# Substitutions in a minibinder against the flagellar protein FlgN

The target was FlgN from Verrucomicrobiota, a member of a family of flagellar export chaperones.

Target sequence: MELSEIIKDVERHNDICRQLLDIVQQENRWLSSLKADTSQIAALQKSKASLSKSLAEVVAKIQGHRAALQDASKNNPDAPKHKEIQLAIQSATDLIMKIVVIDRENEKLLMKQGMVPAESIPSSYQYRPSDALKAYQSNPS

The binder was a three-helix protein of 90 residues.

Starting sequence: MSEKEKIEKADKEIKKLIKEFYKEAEKLAKKIKKEKNKKLKKKYKFILKLAIETVEEIVEEVKQGKNKSLLKRIHLILALKQLIFLLNLL

Here is the predicted structure of the unmutated complex.
Amino acid sequence: MELSEIIKDVERHNDICRQLLDIVQQENRWLSSLKADTSQIAALQKSKASLSKSLAEVVAKIQGHRAALQDASKNNPDAPKHKEIQLAIQSATDLIMKIVVIDRENEKLLMKQGMVPAESIPSSYQYRPSDALKAYQSNPS
Amino acid sequence: MSEKEKIEKADKEIKKLIKEFYKEAEKLAKKIKKEKNKKLKKKYKFILKLAIETVEEIVEEVKQGKNKSLLKRIHLILALKQLIFLLNLL
Repeated sequence: MELSEIIKDVERHNDICRQLLDIVQQENRWLSSLKADTSQIAALQKSKASLSKSLAEVVAKIQGHRAALQDASKNNPDAPKHKEIQLAIQSATDLIMKIVVIDRENEKLLMKQGMVPAESIPSSYQYRPSDALKAYQSNPS
Repeated sequence: MSEKEKIEKADKEIKKLIKEFYKEAEKLAKKIKKEKNKKLKKKYKFILKLAIETVEEIVEEVKQGKNKSLLKRIHLILALKQLIFLLNLL
């Protein structure tokens, strides 16, 4: 696997994320304005779904090359291509966090405003964080 | 596939992804403990904390049945996949 192909895939991921960030930011503005209606929000949700499908496809491709990506990050960290990968990963990290945080805020606003069609299907399952996660959460640095 | 079957499949996927997220979060926590670069360690701790808080909000919503539509369930799945991918990148 060539590093240039991995970099290209990460940059494509980041380009899709920039479009998705624009969509979730538009959605946030509409939901915050009190002028939004369900047709405006539905159009943005449709765009979000389309971009999210494209995003899932590129993520699967990048994850198929995860070993090579981790090896490039570990070996020769000062090499120019390894620095290029690190910068692309930094951008990806920032974009993912922005999108997720804003999308979560938008979902809360949608629920508060009653714009999400109600279909009540109870969901119950149990999970427990590991002891390592509990210790980390209790003792942040 | 009926909408009911799609919803059931989505709920099963959400539960699976939550478990996968915590597994990846454990791996990153161990890497952070070993990290010697103080700036990078602090950055990764912040990212991990925010990701965990986000997933715990999702878990609470699922427990309370707040993910009512299929479209909302799909967006939860994509958020979880992106957070797992984020931890994989670090």

The site lay mostly on the target's helices. It combined nonpolar residues, including Leu20, Val59, Ile96, Met97 and Val100, with charged ones, including Asp103, Arg104, Glu107 and Lys108. The binder met it mainly with helices 2 and 3.

All structures and binding changes described here were predicted by computation, and none was measured. Each variant was made from the best design up to that point, called the parent sequence, and compared with it. Substitutions were carried forward only where stated.

## 1. L83F

Binder Leu83, on helix 3, rested against target Val100. Judged against the parent sequence, L83F conferred greatly diminished predicted binding. The phenylalanine still met Val100, but the binder moved, and its Asn88 gained a backbone hydrogen bond with target Gln70. The ring was probably too bulky for a spot where the helices lay close together.

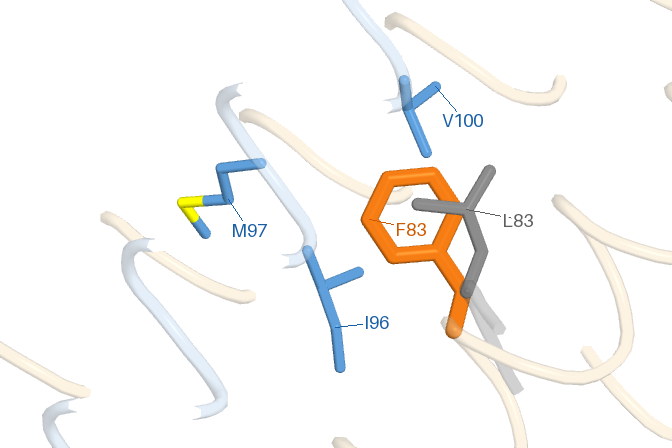
L83F beside target Ile96, Met97 and Val100, with the old side chain gray, the new one orange and target residues blue. In every panel, a dashed line is a polar contact in that particular model; the text counts only contacts that most of the models share.

## 2. K68E

Binder Lys68 sat in a loop, without a consistent partner on the target. With K68E, the complex was predicted to form about as readily. The glutamate also stayed clear, which may explain why reversing the charge mattered little, although binder Lys72 slipped off target Glu107.

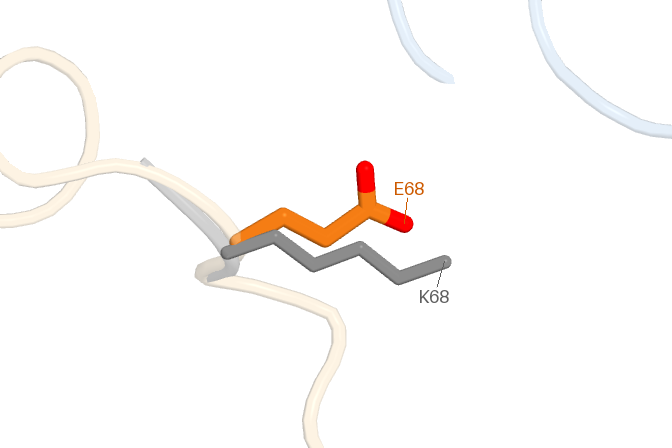
K68E, with the old binder overlaid on the new pose and no target residue near enough to draw.

## 3. I58D

Binder Ile58, on helix 2, lay against target Arg104. In the model, I58D left the binder holding about as tightly. The aspartate sat near the like charge of target Glu107, and binder Glu57 and Glu61 lost their salt bridges. New contacts may have compensated: binder Thr54 reached target Val100, and binder His75 hydrogen-bonded to target Asp103.

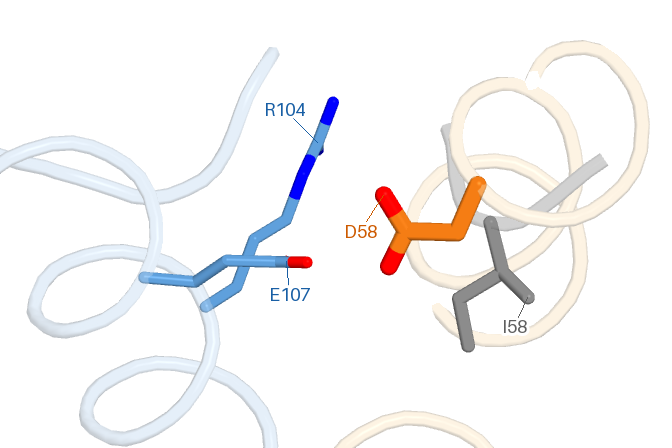
I58D beside target Arg104 and Glu107.

## 4. L48M

Binder Leu48, on helix 2, made no regular contact with the target. Predicted binding under L48M was preserved. Methionine likewise stayed out of the interface, apparently a mild nonpolar exchange, though binder Ile58 drew away from target Arg104.

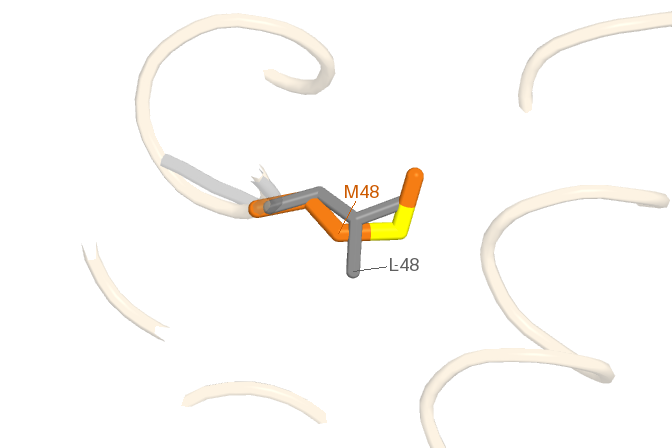
L48M in overlay, with no target residue near enough to draw.

## 5. R73E

Binder Arg73, on helix 3, had no lasting target partner. Relative to the parent sequence, R73E conferred essentially no change in predicted binding. The glutamate found no partner either. Nearby effects may have cancelled, as binder Lys72 met target Met111 and binder His75 hydrogen-bonded to target Lys48, while binder Glu61 approached the like-charged target Glu107.

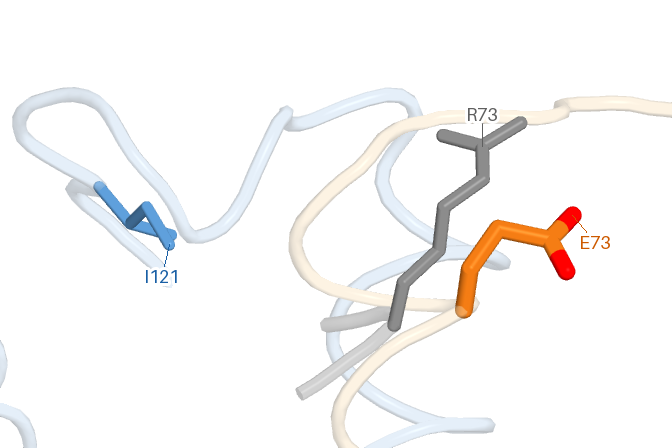
R73E with target Ile121.

## 6. K19T

Binder Lys19 lay on helix 1, outside the interface. With K19T, the complex was expected to form about as readily. Threonine added no contact. Binder Ile47 and Ile58 lost touch with target Thr93 and Arg104, respectively, at no evident cost.

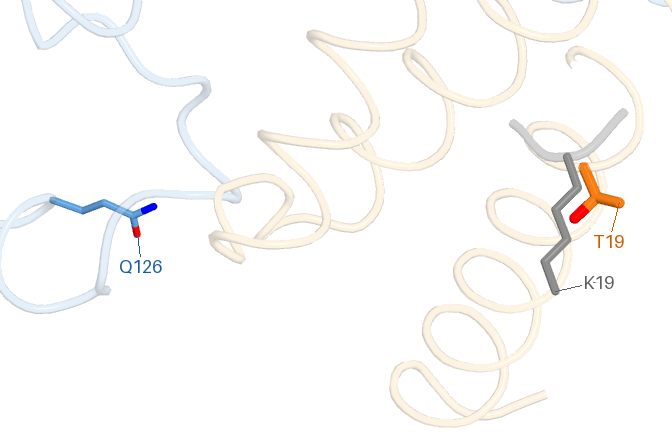
K19T with target Gln126.

## 7. E57H+L71E+F85Y

Binder Glu57 formed a salt bridge with target Lys108, and binder Leu71 touched target Gln45. Binder Phe85 nestled among target His13, Val59, Ile62, Gln63 and Ile96. In the prediction, E57H+L71E+F85Y left the binder holding far less tightly. It could not be placed reliably, so its new contacts were unknown. Removing a bridging charge or burying a hydroxyl could have been costly, but no single substitution could be blamed.

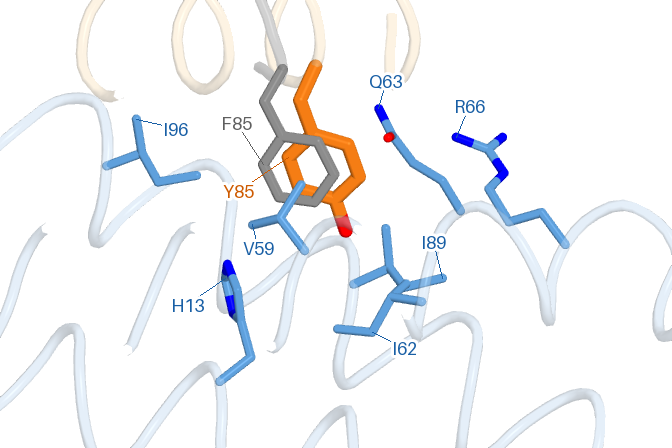
F85Y with target His13, Val59, Ile62, Gln63 and Ile96 among the residues drawn.

## 8. L78F

Binder Leu78, on helix 3, touched target Ser52. Predicted binding under L78F was improved, and this variant became the parent sequence. As the binder resettled, the phenylalanine kept Ser52 and also reached target Leu20 and Ile99. The larger ring probably covered nonpolar surface that leucine had been too short to reach.

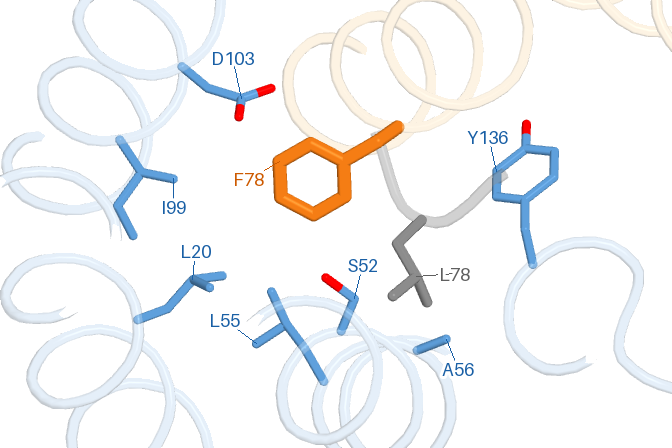
L78F among target residues including Leu20, Ser52 and Ile99.

## 9. I77V

Binder Ile77, next along helix 3, did not engage the target. Against the new parent sequence, I77V conferred no appreciable change in predicted binding. Valine made no contact, and the binder stayed in place. Successive helical residues point about 100 degrees apart, so even the neighbor of an interface residue can matter little.

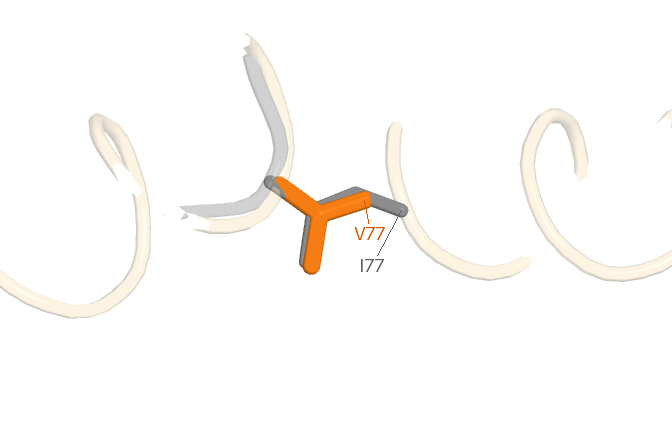
I77V in overlay, with no target residue near enough to draw.

## 10. H75L

Binder His75, on helix 3, now leaned on target Glu107. With H75L, the complex was predicted to form far less readily. Leucine met target Lys48 instead. Binder Ile47 left target Thr93, although binder Gln82 gained a hydrogen bond to target His13. A side chain unable to hydrogen-bond was probably a poor match for the charged surroundings of position 75.

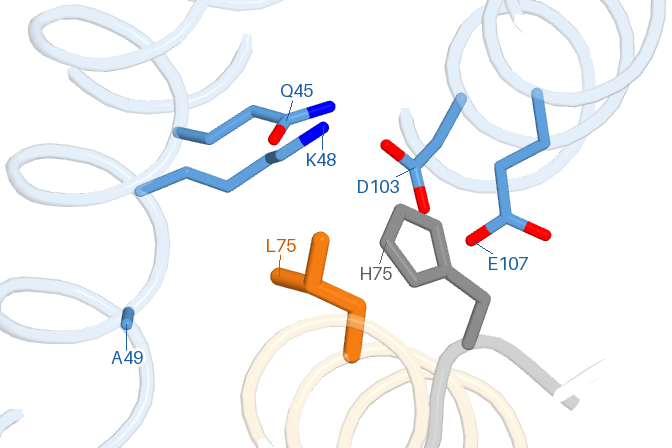
H75L among target residues including Lys48, Asp103 and Glu107.

## 11. I58E

In this parent sequence, binder Ile58 only grazed target Arg104. As modelled, I58E left the binder holding less tightly. The glutamate lay against Arg104, binder His75 hydrogen-bonded to target Asp103, and binder Leu83 reached target Met97. These gains did not explain the decline. Aspartate had been tolerated here in the earlier parent, so negative charge alone was not a clear cause either.

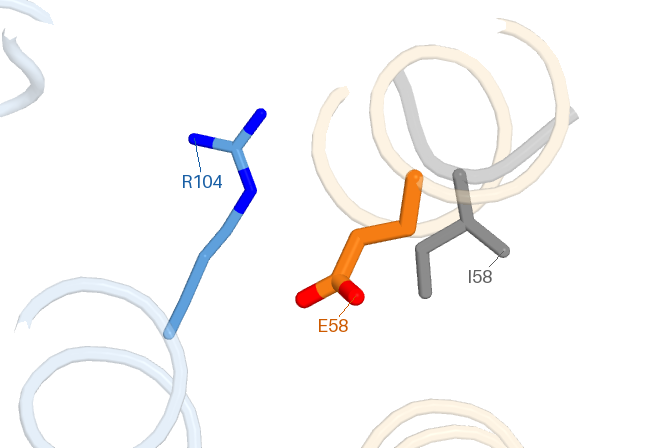
I58E in overlay beside target Arg104.

## 12. F85W

Binder Phe85, late in helix 3, was surrounded by target His13, Val59, Ile62, Gln63 and Ile96. Predicted binding under F85W was preserved. Tryptophan kept only Val59, but binder Thr54 gained target Arg104, and binder Phe78 gained target Lys48 and Asp103. The bigger ring seemed to trade local packing for contacts elsewhere.

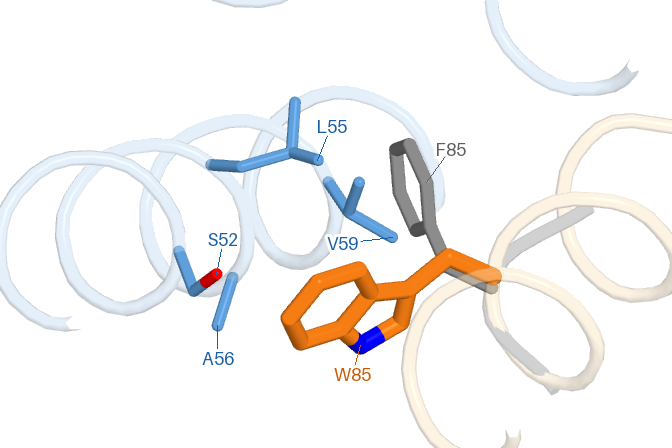
F85W in overlay with target Ser52, Leu55, Ala56 and Val59.

## 13. K6T+L17Q+K72H

Binder Lys6 and Leu17, on helix 1, lay outside the interface. Binder Lys72, on helix 3, formed a salt bridge with target Glu107 and touched target Met111, but sat near the positive target Arg104. Compared with the parent sequence, K6T+L17Q+K72H conferred little or no change in predicted binding. The helix 1 positions remained uninvolved, while His72 touched Glu107 and Met111 and hydrogen-bonded to the former. Reduced repulsion may have offset the lost salt bridge.

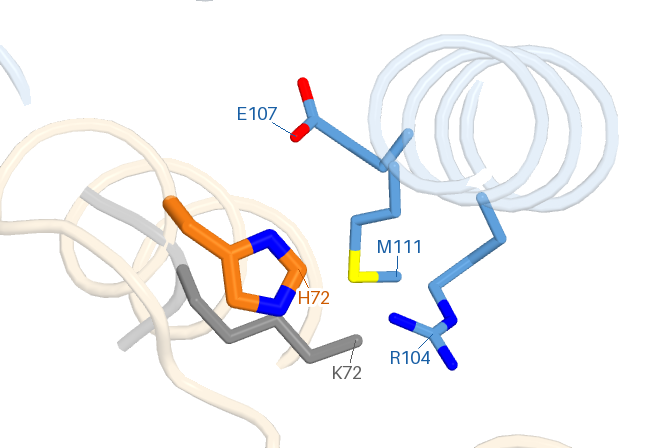
K72H beside target Arg104, Glu107 and Met111.

## 14. L50F

Binder Leu50, on helix 2, rested on target Met97. With L50F, the complex was predicted to form more readily, and the substitution joined L78F in the parent sequence. The ring spanned target Met97, Val100 and Val101, probably shielding more of this nonpolar patch from water. Binder Ile47 also reached Met97, while binder His75 and Phe78 both engaged target Asp103.

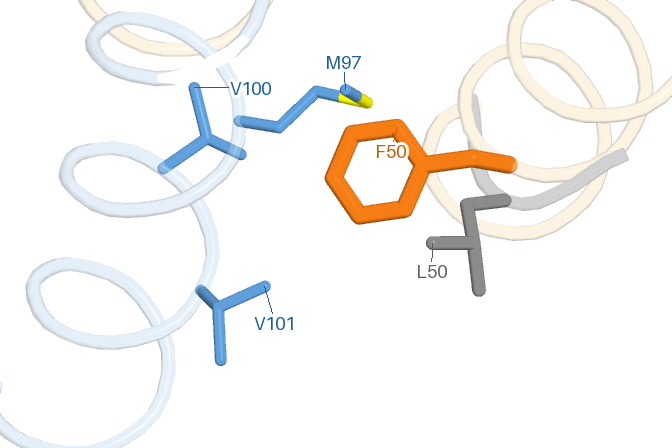
L50F against target Met97, Val100 and Val101.

## 15. E57W

Binder Glu57, on helix 2, now formed salt bridges with target Arg104 and Lys108. In the model, E57W left the binder holding far less tightly. Tryptophan lay against target Arg104 and Glu107, and binder Glu61 lost its own bridge to Arg104. New packing elsewhere, such as binder Thr54 on target Val100, apparently could not replace the charge pairing.

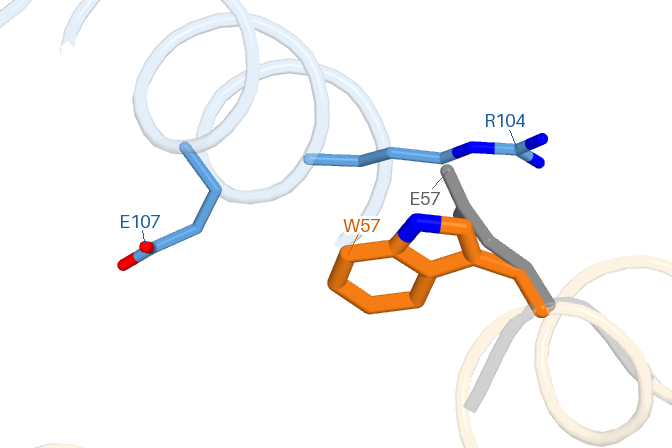
E57W in overlay with target Arg104 and Glu107.

## 16. K72R+F78Q+L89H

All three positions lay on helix 3. Binder Lys72 paired with target Glu107, binder Phe78 contacted target Leu20, Ser52, Ile99 and Asp103, and binder Leu89 brushed a patch around target Ile62 and Ile89. Predicted binding under K72R+F78Q+L89H was impaired.

The arginine bridged target Asp103 and Glu107 but sat near the positive target Lys48 and Arg104. The glutamine touched only target Ser52 and Leu55, and the histidine made glancing contacts. Losing the ring at position 78 was a plausible cause, though this variant did not isolate it.

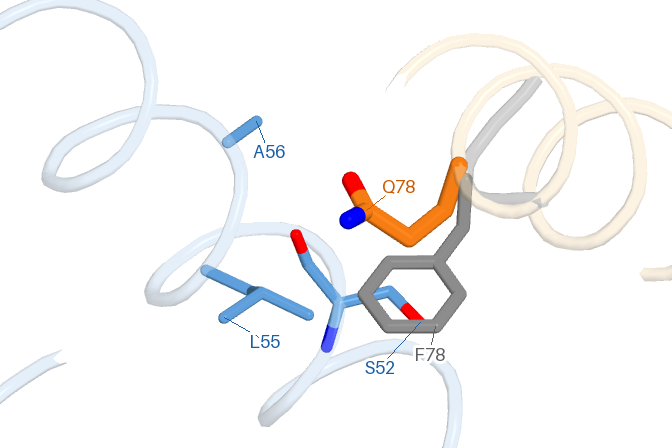
F78Q in overlay with target Ser52, Leu55 and Ala56.

## 17. K43R

Binder Lys43, on helix 2, hydrogen-bonded to target Gln90. Judged against the parent sequence, K43R conferred no real change in predicted binding. Arginine hydrogen-bonded to the Gln90 backbone and to target Thr93, and formed a salt bridge with target Asp94. Such polar contacts compete with water, which may be why they brought no net gain.

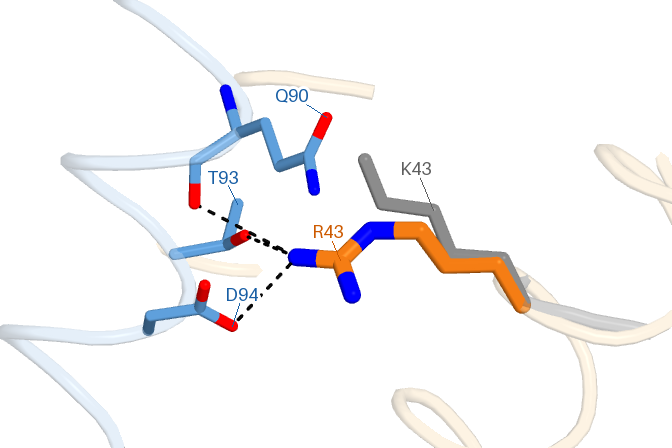
K43R in overlay with target Gln90, Thr93 and Asp94.

## 18. K43R+E57D+H75S

Binder Lys43 bonded to target Gln90, and binder Glu57 bridged target Arg104 and Lys108. Binder His75 hydrogen-bonded to target Asp103 and touched target Glu107. With K43R+E57D+H75S, the complex was expected to form about as readily. Arginine repeated its polar network, aspartate kept both salt bridges, and serine kept the histidine's contacts. Set beside E57W and H75L, this suggested that negative charge at 57 and hydrogen bonding at 75 mattered more than exact size.

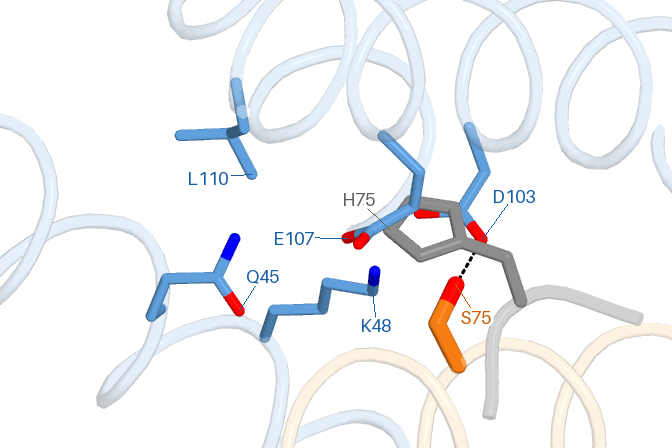
H75S among target residues including Asp103 and Glu107.

## 19. K43R+K72V+I74E

Binder Lys43 bonded to target Gln90, and binder Lys72 paired with target Glu107 while lying near target Arg104. Binder Ile74, on helix 3, had no consistent partner. In the prediction, K43R+K72V+I74E left the binder holding more tightly, and all three substitutions were kept.

Arginine again engaged target Gln90, Thr93 and Asp94. Valine settled against target Glu107, Leu110 and Met111, and glutamate reached target Gln45. Since K43R alone had been neutral, the gain probably required one or both of the other substitutions. Valine may have helped by replacing a repelled charge with nonpolar packing, but its share was not isolated.

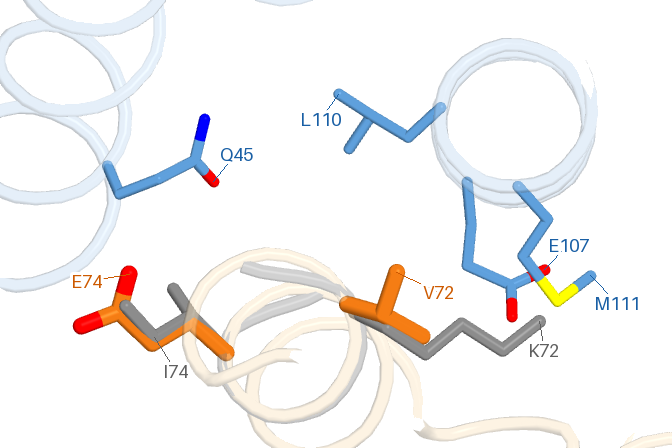
K72V+I74E in overlay with target Gln45, Glu107, Leu110 and Met111.

## The resulting design and what the predictions favored

The best design was variant 19, carrying K43R+L50F+K72V+I74E+L78F. Its predicted binding was far better than that of the starting sequence, and its interface was modelled with confidence.

Final sequence: MSEKEKIEKADKEIKKLIKEFYKEAEKLAKKIKKEKNKKLKKRYKFILKFAIETVEEIVEEVKQGKNKSLLVREHLIFALKQLIFLLNLL

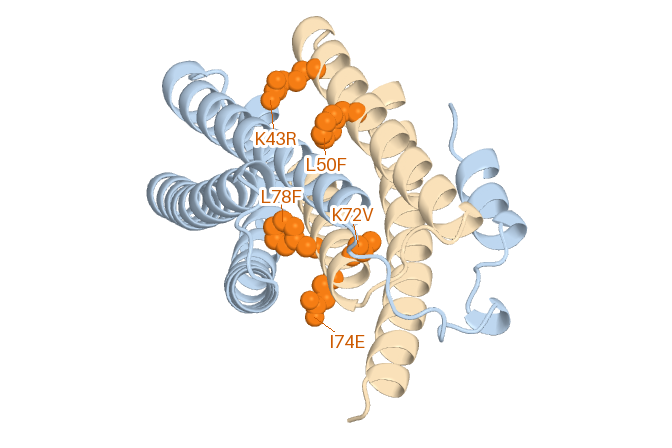
The final complex, with the target pale blue, the binder pale orange and side chains that differ from the start as orange spheres.

The predictions favored a nonpolar center built from binder helices 2 and 3. Phenylalanine suited position 50, over target Met97, Val100 and Val101, and position 78, beside target Leu20 and Ile99. Binder Ile47, Leu83 and Leu86 filled out this center, and either phenylalanine or tryptophan served at 85.

Around it, the predictions favored an acidic residue at binder position 57, facing target Arg104 and Lys108, and a hydrogen-bonding residue such as histidine or serine at 75. Valine at 72 and glutamate at 74 were favored as a set with arginine at 43. Substitutions at positions that stayed outside the interface made little difference.

The choices to avoid were phenylalanine at binder position 83, leucine at 75 and tryptophan at 57, and less severely glutamate at 58 and probably glutamine at 78. Larger nonpolar side chains improved predicted binding where they reached additional nonpolar surface, whereas replacing the polar residues at 57 or 75 with nonpolar ones was costly.